Designing a minibinder against a bacterial 3-hydroxyacyl-ACP dehydratase

The target is a bacterial 3-hydroxyacyl-ACP dehydratase, an enzyme of fatty acid synthesis. The site poses a mixed chemical problem. An exposed strand runs from Leu66 to Phe76 and alternates greasy residues (Leu68, Leu71, Phe76) with lysines (69, 70, 73, 75). Beside it lie a hydrophobic helix face (Met48, Leu49, Leu52, Val55) and a loop from Asn36 to Pro46 containing His38, Phe39 and Tyr42. A binder has to cover the grease, satisfy the strand's backbone and live with the charge.

Target sequence: MIRDEIEKTALADIDMSSPDTGSQKFCPAADFIGFNGHFPDYPILPAMLQVLFGVLVSEKILGKKLTLKKLDKAKFMVQIKPEETIAVTSKIIQTAPDKPGTGIKARVIITVAEKKAASMTLLLDPA

The starting design is an 84-residue minibinder that meets this surface with three elements. Its strand, residues 32 to 39, pairs with the target strand; its helix sets Asp46, Asp47, Leu49, Leu50 and Ala53 near the target's helix and N-terminus; and its C-terminal loop, residues 75 to 84, runs along the target loop.

Starting design: EEEDEEGEEFVESLNVDGAITIKLYRNSEKNETRLELENKNAKTSDDDLLEAAKKASAELEEKKKKDPEKYKDIRPGYLSGPVQ

The two are predicted to dock like this:
Amino acid sequence: MIRDEIEKTALADIDMSSPDTGSQKFCPAADFIGFNGHFPDYPILPAMLQVLFGVLVSEKILGKKLTLKKLDKAKFMVQIKPEETIAVTSKIIQTAPDKPGTGIKARVIITVAEKKAASMTLLLDPA
Amino acid sequence: EEEDEEGEEFVESLNVDGAITIKLYRNSEKNETRLELENKNAKTSDDDLLEAAKKASAELEEKKKKDPEKYKDIRPGYLSGPVQ
């Protein structure tokens, strides 16, 4: 399962800066399954895998399993290569919308060497 | 910023299994890729999302083979990201 493969790349437990904000560091090695076929002789971490890193960190903040319903404002601006350390930070913006049990909103930023590599807004439901 | 939006072009809209829509945008001046995704299936797992991305990537790769100039700045694999 892709969640387990992502979790194996974690360098440390999530670091909570507040009840709604956490950051976790990962270092995907060259053999991480997310580099398969992307690309021969020039491996990079695909955008959709970066989204799933964001979902995982958001789950850890909330202590529950989540399903991605919508991806909004997801920009990818710096390539992430094997063996690079990434910091995946999620801030839960909205946990109790107008109706209980509706969507959760999270703002995610991924950095490499202190440069913003990706930013996105996740709309998430409890699984 | 308005300048961050300037030069962004729509590339493609991809629908997978009638349930997942992925829209791809590209800003070549900034070397940025933007994705939008909507999932209409209430029980889509992370593995299902990845599989949808694989299918969408394969469809876009076929389109790139037919029109390489149109997609020259696009690397579709799992809807990749910035280019070299």

Structures and effects alike were computed from modelled interfaces; nothing here was measured in the laboratory. Each candidate was compared with the parent, the best design so far, and replaced it only if predicted to bind more tightly.

The first candidate carried Leu35→Tyr + Leu50→Ala + Leu79→Phe. It was predicted to bind much more weakly than the parent. Tyr35 kept the old residue's backbone pairing with target Ala74 and its contact with Phe76. On the helix, Leu50 had covered target Ile2 and Leu52, whereas Ala50 only grazed Leu49 and Leu52. Phe79, in the loop, made little more contact than leucine had. The short alanine probably left grease uncovered, though the three replacements cannot be separated.

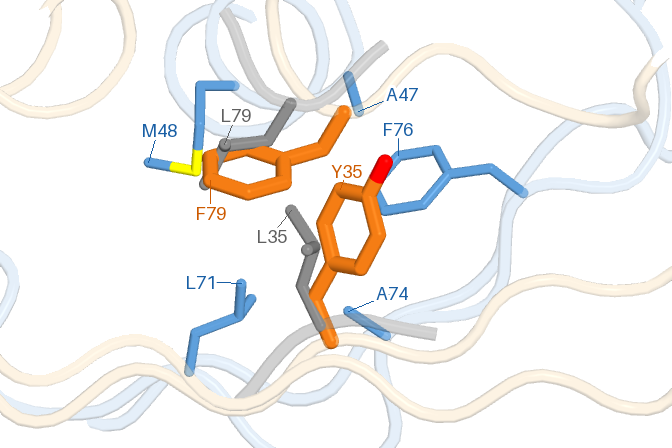
Leu35→Tyr and Leu79→Phe, with the old side chains in gray, the new ones in orange and target residues Ala47, Met48, Leu71, Ala74 and Phe76 in blue. In every panel, a dashed line is a polar contact in that particular model; the text follows the consensus of the predictions, so the two can differ.

Next came Leu50→Ala + Ser80→Arg. Predicted affinity fell. Ala50 again lost Ile2 and kept only a light touch on Leu52. In the loop, Ser80 had rested on target Phe39 and paired through its backbone with Ala47; Arg80 gave up both and lay against His38 instead. Loss of greasy surface at position 50 is a likely contributor, but the large, charged Arg80 may have cost something too.

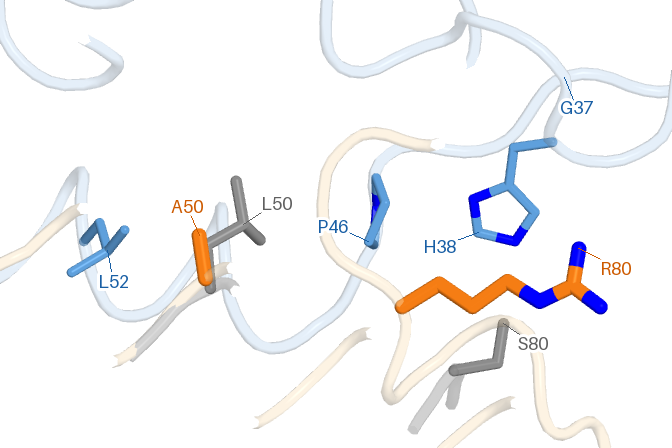
Ser80→Arg and Leu50→Ala, with the old binder laid onto the new pose, near target residues Gly37, His38, Pro46 and Leu52.

Another candidate combined Leu37→Phe + Thr44→Asp + Pro82→Leu. It was predicted to impair binding severely. In the middle of the binder's strand, Leu37 had touched target Met48 and Leu71; Phe37 kept the backbone pairing with Leu71 but lost Met48, spreading over Leu68 and Lys70. Asp44 still only brushed Thr67. Pro82 had covered a stretch from Phe76 to Gln79, of which Leu82 held only Phe76. The larger ring may have suited the spot beneath the strand less well than leucine.

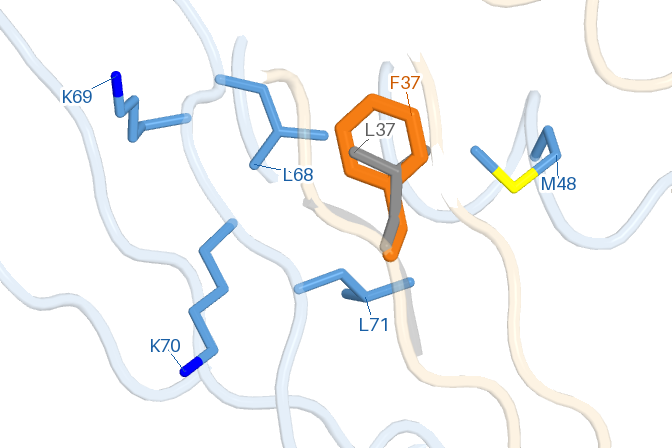
Leu37→Phe beside target residues Met48, Leu68, Lys69, Lys70 and Leu71.

The parent was then given Asp4→Glu + Arg75→Lys. This candidate was predicted to bind more weakly. Position 4 lost a slight contact with the target's Lys75. In the loop, the binder's Arg75 had lain against target Phe39, while its replacement reached nothing steadily. Nearby backbone pairings from Tyr78 and Ser80 disappeared as well. Lysine keeps the positive charge, so charge alone was probably not what arginine supplied.

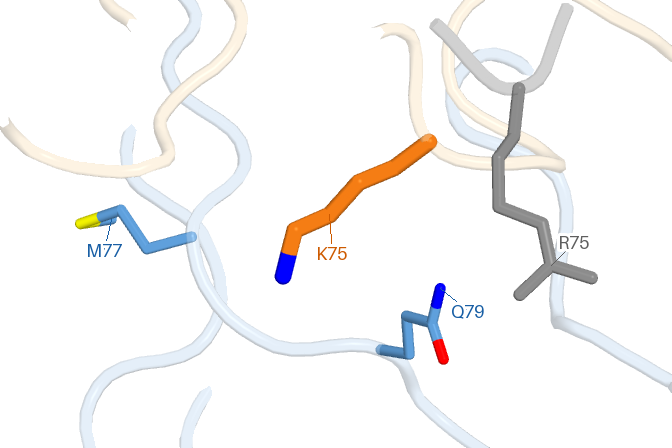
Arg75→Lys, with the old binder laid onto the new pose, near target residues Met77 and Gln79.

Thr33→Ile + Gly77→Leu + Pro82→Glu followed, and predicted affinity fell steeply. Ile33 preserved the strand pairing with target Phe76. Leu77 lost the light contacts glycine had made with His38, Phe39 and Pro46. Glu82 left Phe76 to Gln79 and settled against Asn36 and Gly37. The whole binder shifted, and Asp47 lost its hold on target Met1 and Ile2. Leucine's bulk in place of glycine may have helped to push the loop away.

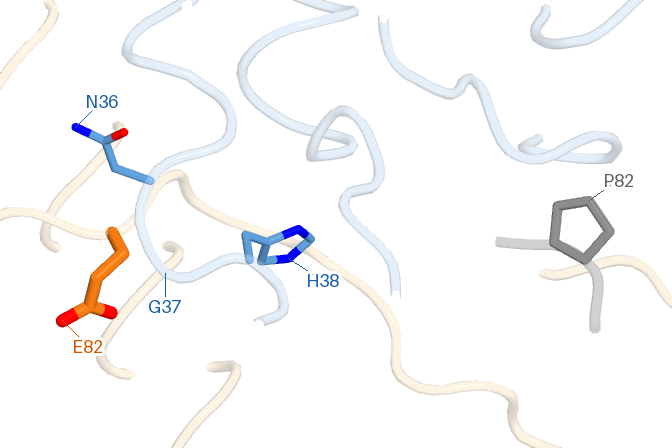
Pro82→Glu, with the old binder laid onto the new pose, near target residues Asn36, Gly37 and His38.

Asp46→Asn + Leu79→His was the next pair. It was predicted to impair binding. At the start of the helix, Asp46 had touched target Arg3 and Leu52 while sitting uncomfortably close to Glu59. Asn46 kept Leu52 and gained side-chain hydrogen bonds to the backbone of Leu66 and Leu68. His79 lost leucine's faint contact with Ala47. The pose moved, and Tyr78 came away from His38 and Pro46. The new hydrogen bonds evidently did not compensate, but the contacts do not say which replacement was at fault.

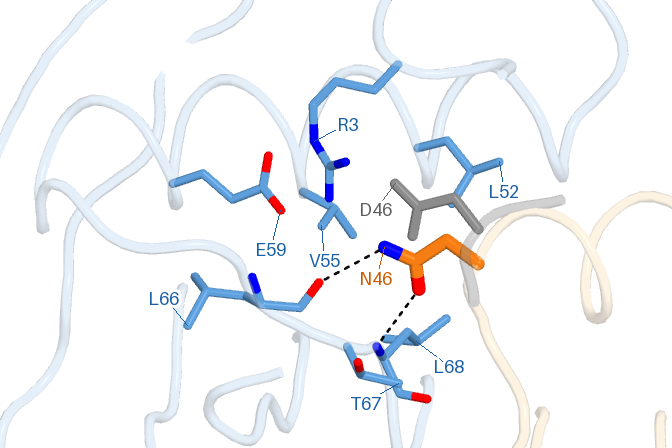
Asp46→Asn near target residues Arg3, Leu52, Val55, Glu59, Leu66, Thr67 and Leu68.

The parent next received Arg34→His + Ser80→Trp. Binding was predicted to be weaker. His34, on the strand, still touched the target's Lys75. Trp80 lay on Pro46 but gave up serine's contact with Phe39 and its backbone pairing with Ala47, and the binder's Arg75 also left Phe39. A side chain as big as tryptophan may crowd this part of the loop.

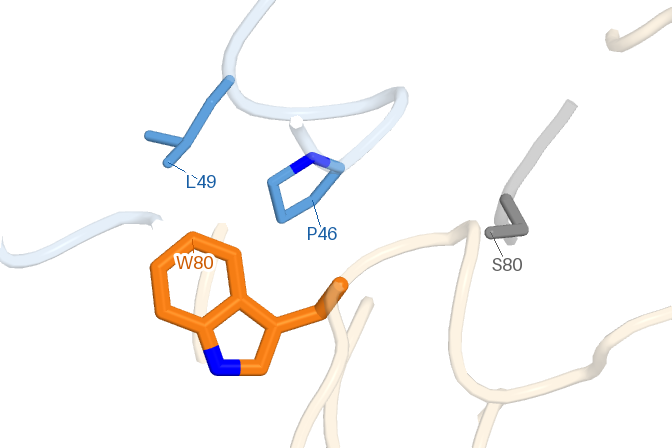
Ser80→Trp, with the old binder laid onto the new pose, near target residues Pro46 and Leu49.

In Thr33→Arg + Leu49→Ala + Ala53→Tyr, one strand and two helix positions changed. The candidate was predicted to bind far more weakly. Arg33 kept the backbone pairing with Phe76. Leu49 had covered target Leu68; Ala49 merely grazed Met48. Tyr53 reached farther than alanine, touching Pro46 and Ala47 as well as Met48. That extra contact did not rescue the design, perhaps because shortening Leu49 exposed Leu68.

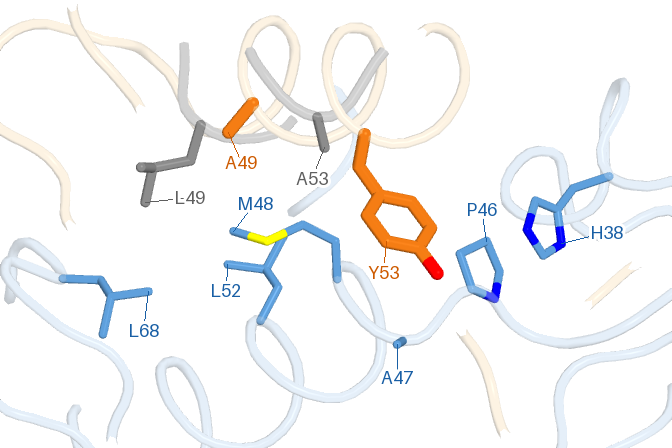
Ala53→Tyr and Leu49→Ala near target residues His38, Pro46, Ala47, Met48, Leu52 and Leu68.

The candidate with Leu35→Phe + Gly77→Leu + Tyr78→Ser was likewise predicted to bind much more weakly. Phe35 reproduced leucine's contacts. Leu77 again found no steady partner. Tyr78 had covered target His38 and Pro46; Ser78 hydrogen-bonded to His38 but lost Pro46, and its backbone partner changed from Met48 to Ala47. The binder shifted, costing Thr33 its pairing with Phe76 and Leu37 its contact with Met48. Serine is probably too small to replace the tyrosine ring.

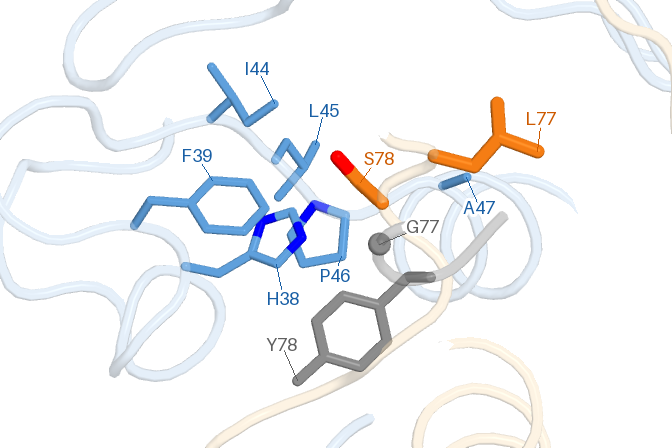
Tyr78→Ser and Gly77→Leu, with the old binder laid onto the new pose, near target residues His38, Phe39, Ile44, Leu45, Pro46 and Ala47.

Lys40→Pro + Tyr78→Glu came next, and it too was predicted to lower affinity. Pro40 lost a slight touch on target Lys69, and neighboring Asn39 lost its side-chain hydrogen bond to the backbone of Leu68. Glu78 traded His38 and Pro46 for Ile44, a hydrogen bond to Gln79 and backbone pairing with Ala47. An acid in place of an aromatic ring probably suits this largely greasy pocket poorly.

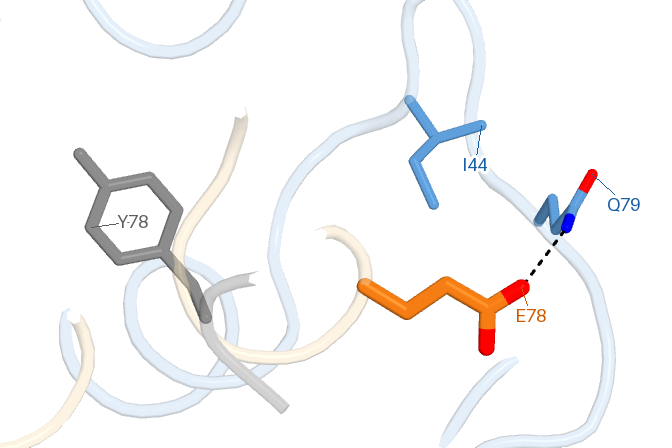
Tyr78→Glu, with the old binder laid onto the new pose, near target residues Ile44 and Gln79.

The following candidate carried Ala42→Pro + Leu50→Trp + Tyr78→Phe. It was predicted to bind more tightly, and all three replacements entered the parent. Pro42 still only brushed Thr67. Trp50 kept target Ile2 and added Pro46, Met48 and Leu49. Phe78 exchanged His38 and Pro46 for Ala47 and Phe76, pairing with Ala47's backbone, while Leu79 now paired with Met48. Some older contacts went, including Arg75 on Phe39. The likeliest gain is the greater greasy surface of tryptophan, though no single replacement can claim the credit.

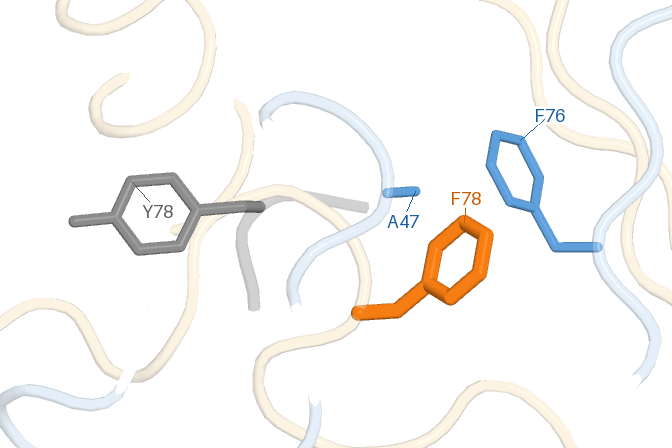
Tyr78→Phe, with the old binder laid onto the new pose, near target residues Ala47 and Phe76.

On this new parent, Arg75→Asn + Leu79→Phe was tried. Predicted affinity fell. The binder's Arg75 had come to touch Ile44 and Gln79, with a hydrogen bond to the latter; the shorter Asn75 reached only Phe39. Phe79 lost leucine's backbone pairing with Met48. Reduced reach at position 75 may explain part of the loss.

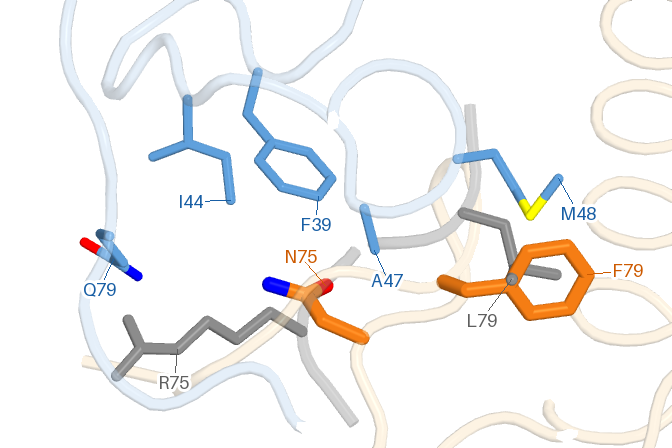
Leu79→Phe and Arg75→Asn near target residues Phe39, Ile44, Ala47, Met48 and Gln79.

Leu37→Asp + Asn39→Lys + Pro42→Glu altered the strand and the turn after it. It was predicted to weaken binding greatly. Asp37 lost Met48 and kept Leu71, with a side-chain hydrogen bond to its backbone. Lys39 held the bond to Leu68's backbone but lost its pairing with Lys69, and Glu42 lost Thr67. A charged group facing Met48 and Leu71 is a plausible cause, as is a lysine set beside the target's own.

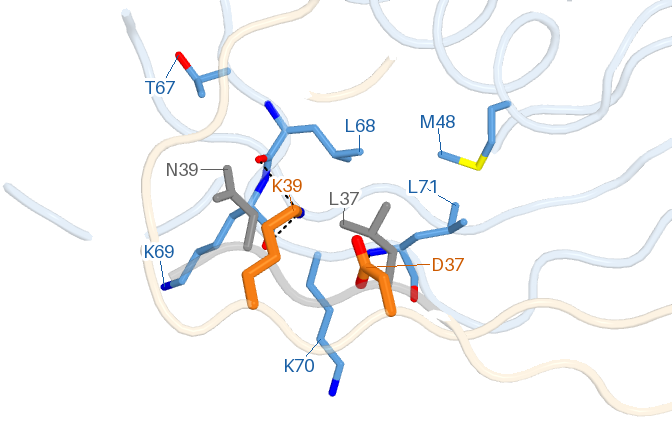
Leu37→Asp and Asn39→Lys near target residues Met48, Thr67, Leu68, Lys69, Lys70 and Leu71.

Glu29→Lys + Trp50→Leu + Phe78→Tyr restored the starting side chains at positions 50 and 78. The candidate was predicted to bind more weakly. Position 29 touched nothing steadily before or after. Leu50 kept Ile2 and Leu49 but lost Pro46 and Met48; Tyr78 returned to His38 and Pro46, leaving Ala47 and Phe76. This supports Trp50 and Phe78 as a pair, probably through their greasy surface, without dividing the benefit between them.

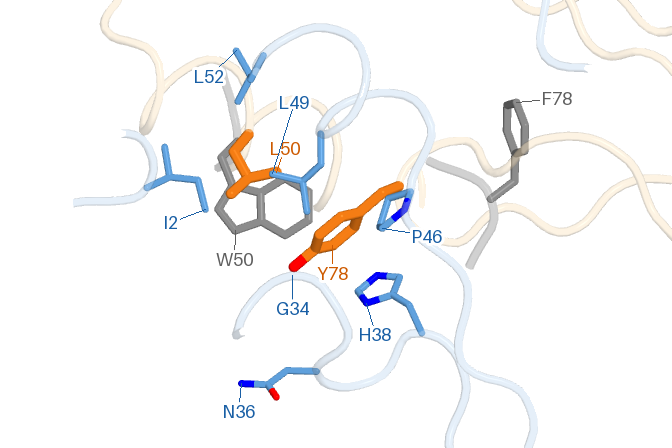
Phe78→Tyr and Trp50→Leu, with the old binder laid onto the new pose, near target residues Ile2, Gly34, Asn36, His38, Pro46, Leu49 and Leu52.

Leu37→Trp + Leu79→Phe brought two larger rings. Binding was predicted to suffer. Trp37 retained every listed leucine contact, with Met48 and Leu71, and Phe79 kept its pairing with Met48. Nearby, however, Asn39 lost its hydrogen bond to Leu68's backbone and its contact with Lys69. The bulk of tryptophan may have disturbed the strand.

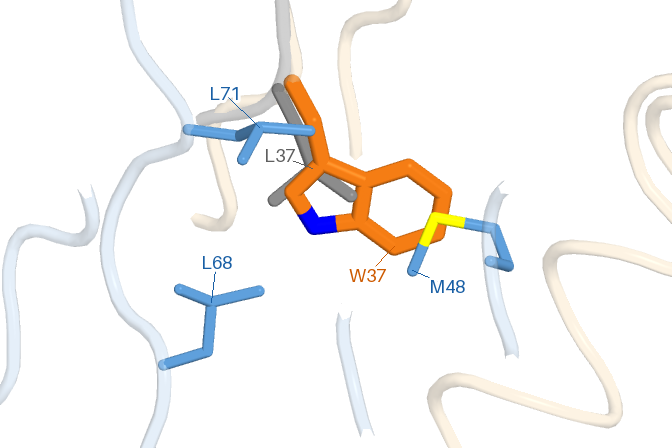
Leu37→Trp near target residues Met48, Leu68 and Leu71.

Glu1→Ser + Ser80→Gly went onto the same parent. This candidate was predicted to improve binding, and both replacements were carried forward. Neither residue at position 1 met the target, and Gly80 only brushed Pro46, as serine had. The visible change was next door: the binder's Arg75 now lay on Tyr42 and hydrogen-bonded to its backbone. Glycine's small size may have given the loop room for this.

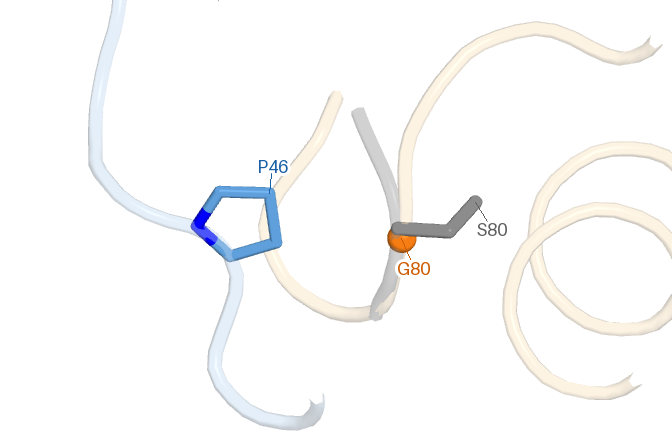
Ser80→Gly near target residue Pro46.

Glu36→Ala + Asp46→Leu + Lys64→Arg was the last candidate. Predicted affinity was essentially unchanged, so the parent stayed. Ala36 removed an acid lying close to target Asp72. Leu46 gave up a salt bridge with Arg3 and a contact with Leu52, but also an unfavorable closeness to Glu59, and it touched Arg3 and Val55. Position 64 met nothing steadily. Gains and losses in charge may have roughly cancelled.

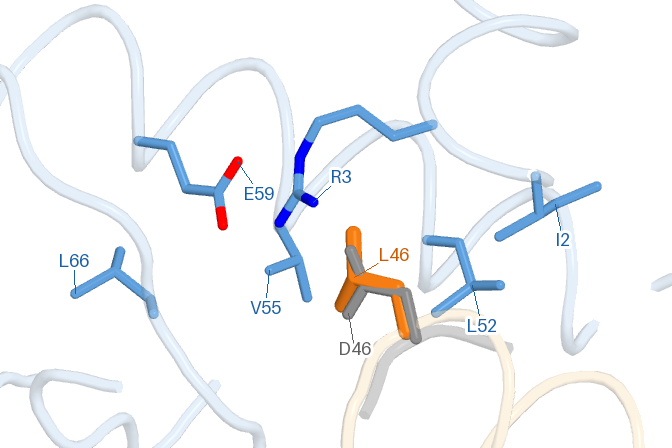
Asp46→Leu near target residues Ile2, Arg3, Leu52, Val55, Glu59 and Leu66.

The best design was therefore the parent carrying Glu1→Ser, Ala42→Pro, Leu50→Trp, Tyr78→Phe and Ser80→Gly, predicted to bind much more tightly than the start.

Final design: SEEDEEGEEFVESLNVDGAITIKLYRNSEKNETRLELENKNPKTSDDDLWEAAKKASAELEEKKKKDPEKYKDIRPGFLGGPVQ

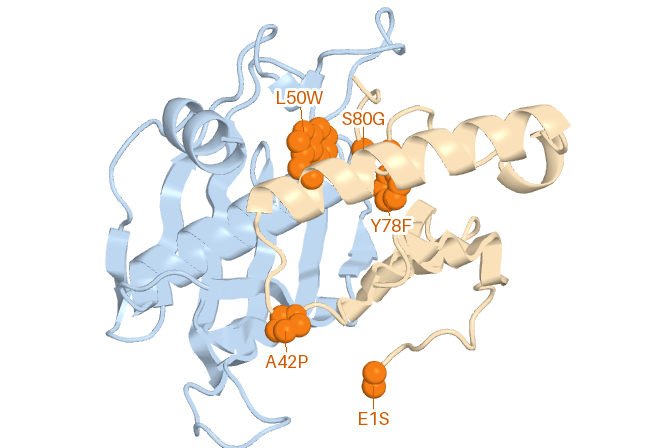
The whole final complex, with the target in pale blue, the binder in pale orange and the side chains that differ from the start as orange spheres.

For this target, the predictions favor a binder strand that pairs with the exposed target strand and keeps leucine at position 37, over Met48 and Leu71. Phenylalanine, tryptophan and aspartate there all accompanied losses, always alongside other replacements. Asn39 appears worth keeping for its bonds to Leu68 and Lys69. On the helix, position 50 wants a large greasy side chain: alanine lost twice, and tryptophan did best in company with Phe78. Leu49 should probably stay to cover Leu68.

In the loop, the predictions favor phenylalanine at 78 over serine, glutamate or, less certainly, tyrosine. They favor arginine at 75 over lysine or asparagine, and a small residue at 80, where arginine and tryptophan fared badly and glycine well. Leu79, Gly77 and Pro82 are best left alone, since every candidate that changed them lost, although none was tested singly. Positions 36 and 46 look more tolerant: losing both acids together cost nothing in the models. What to avoid is shortening the greasy contacts, putting charge at 37 or 78, and adding bulk to the tight loop at 77 and 80.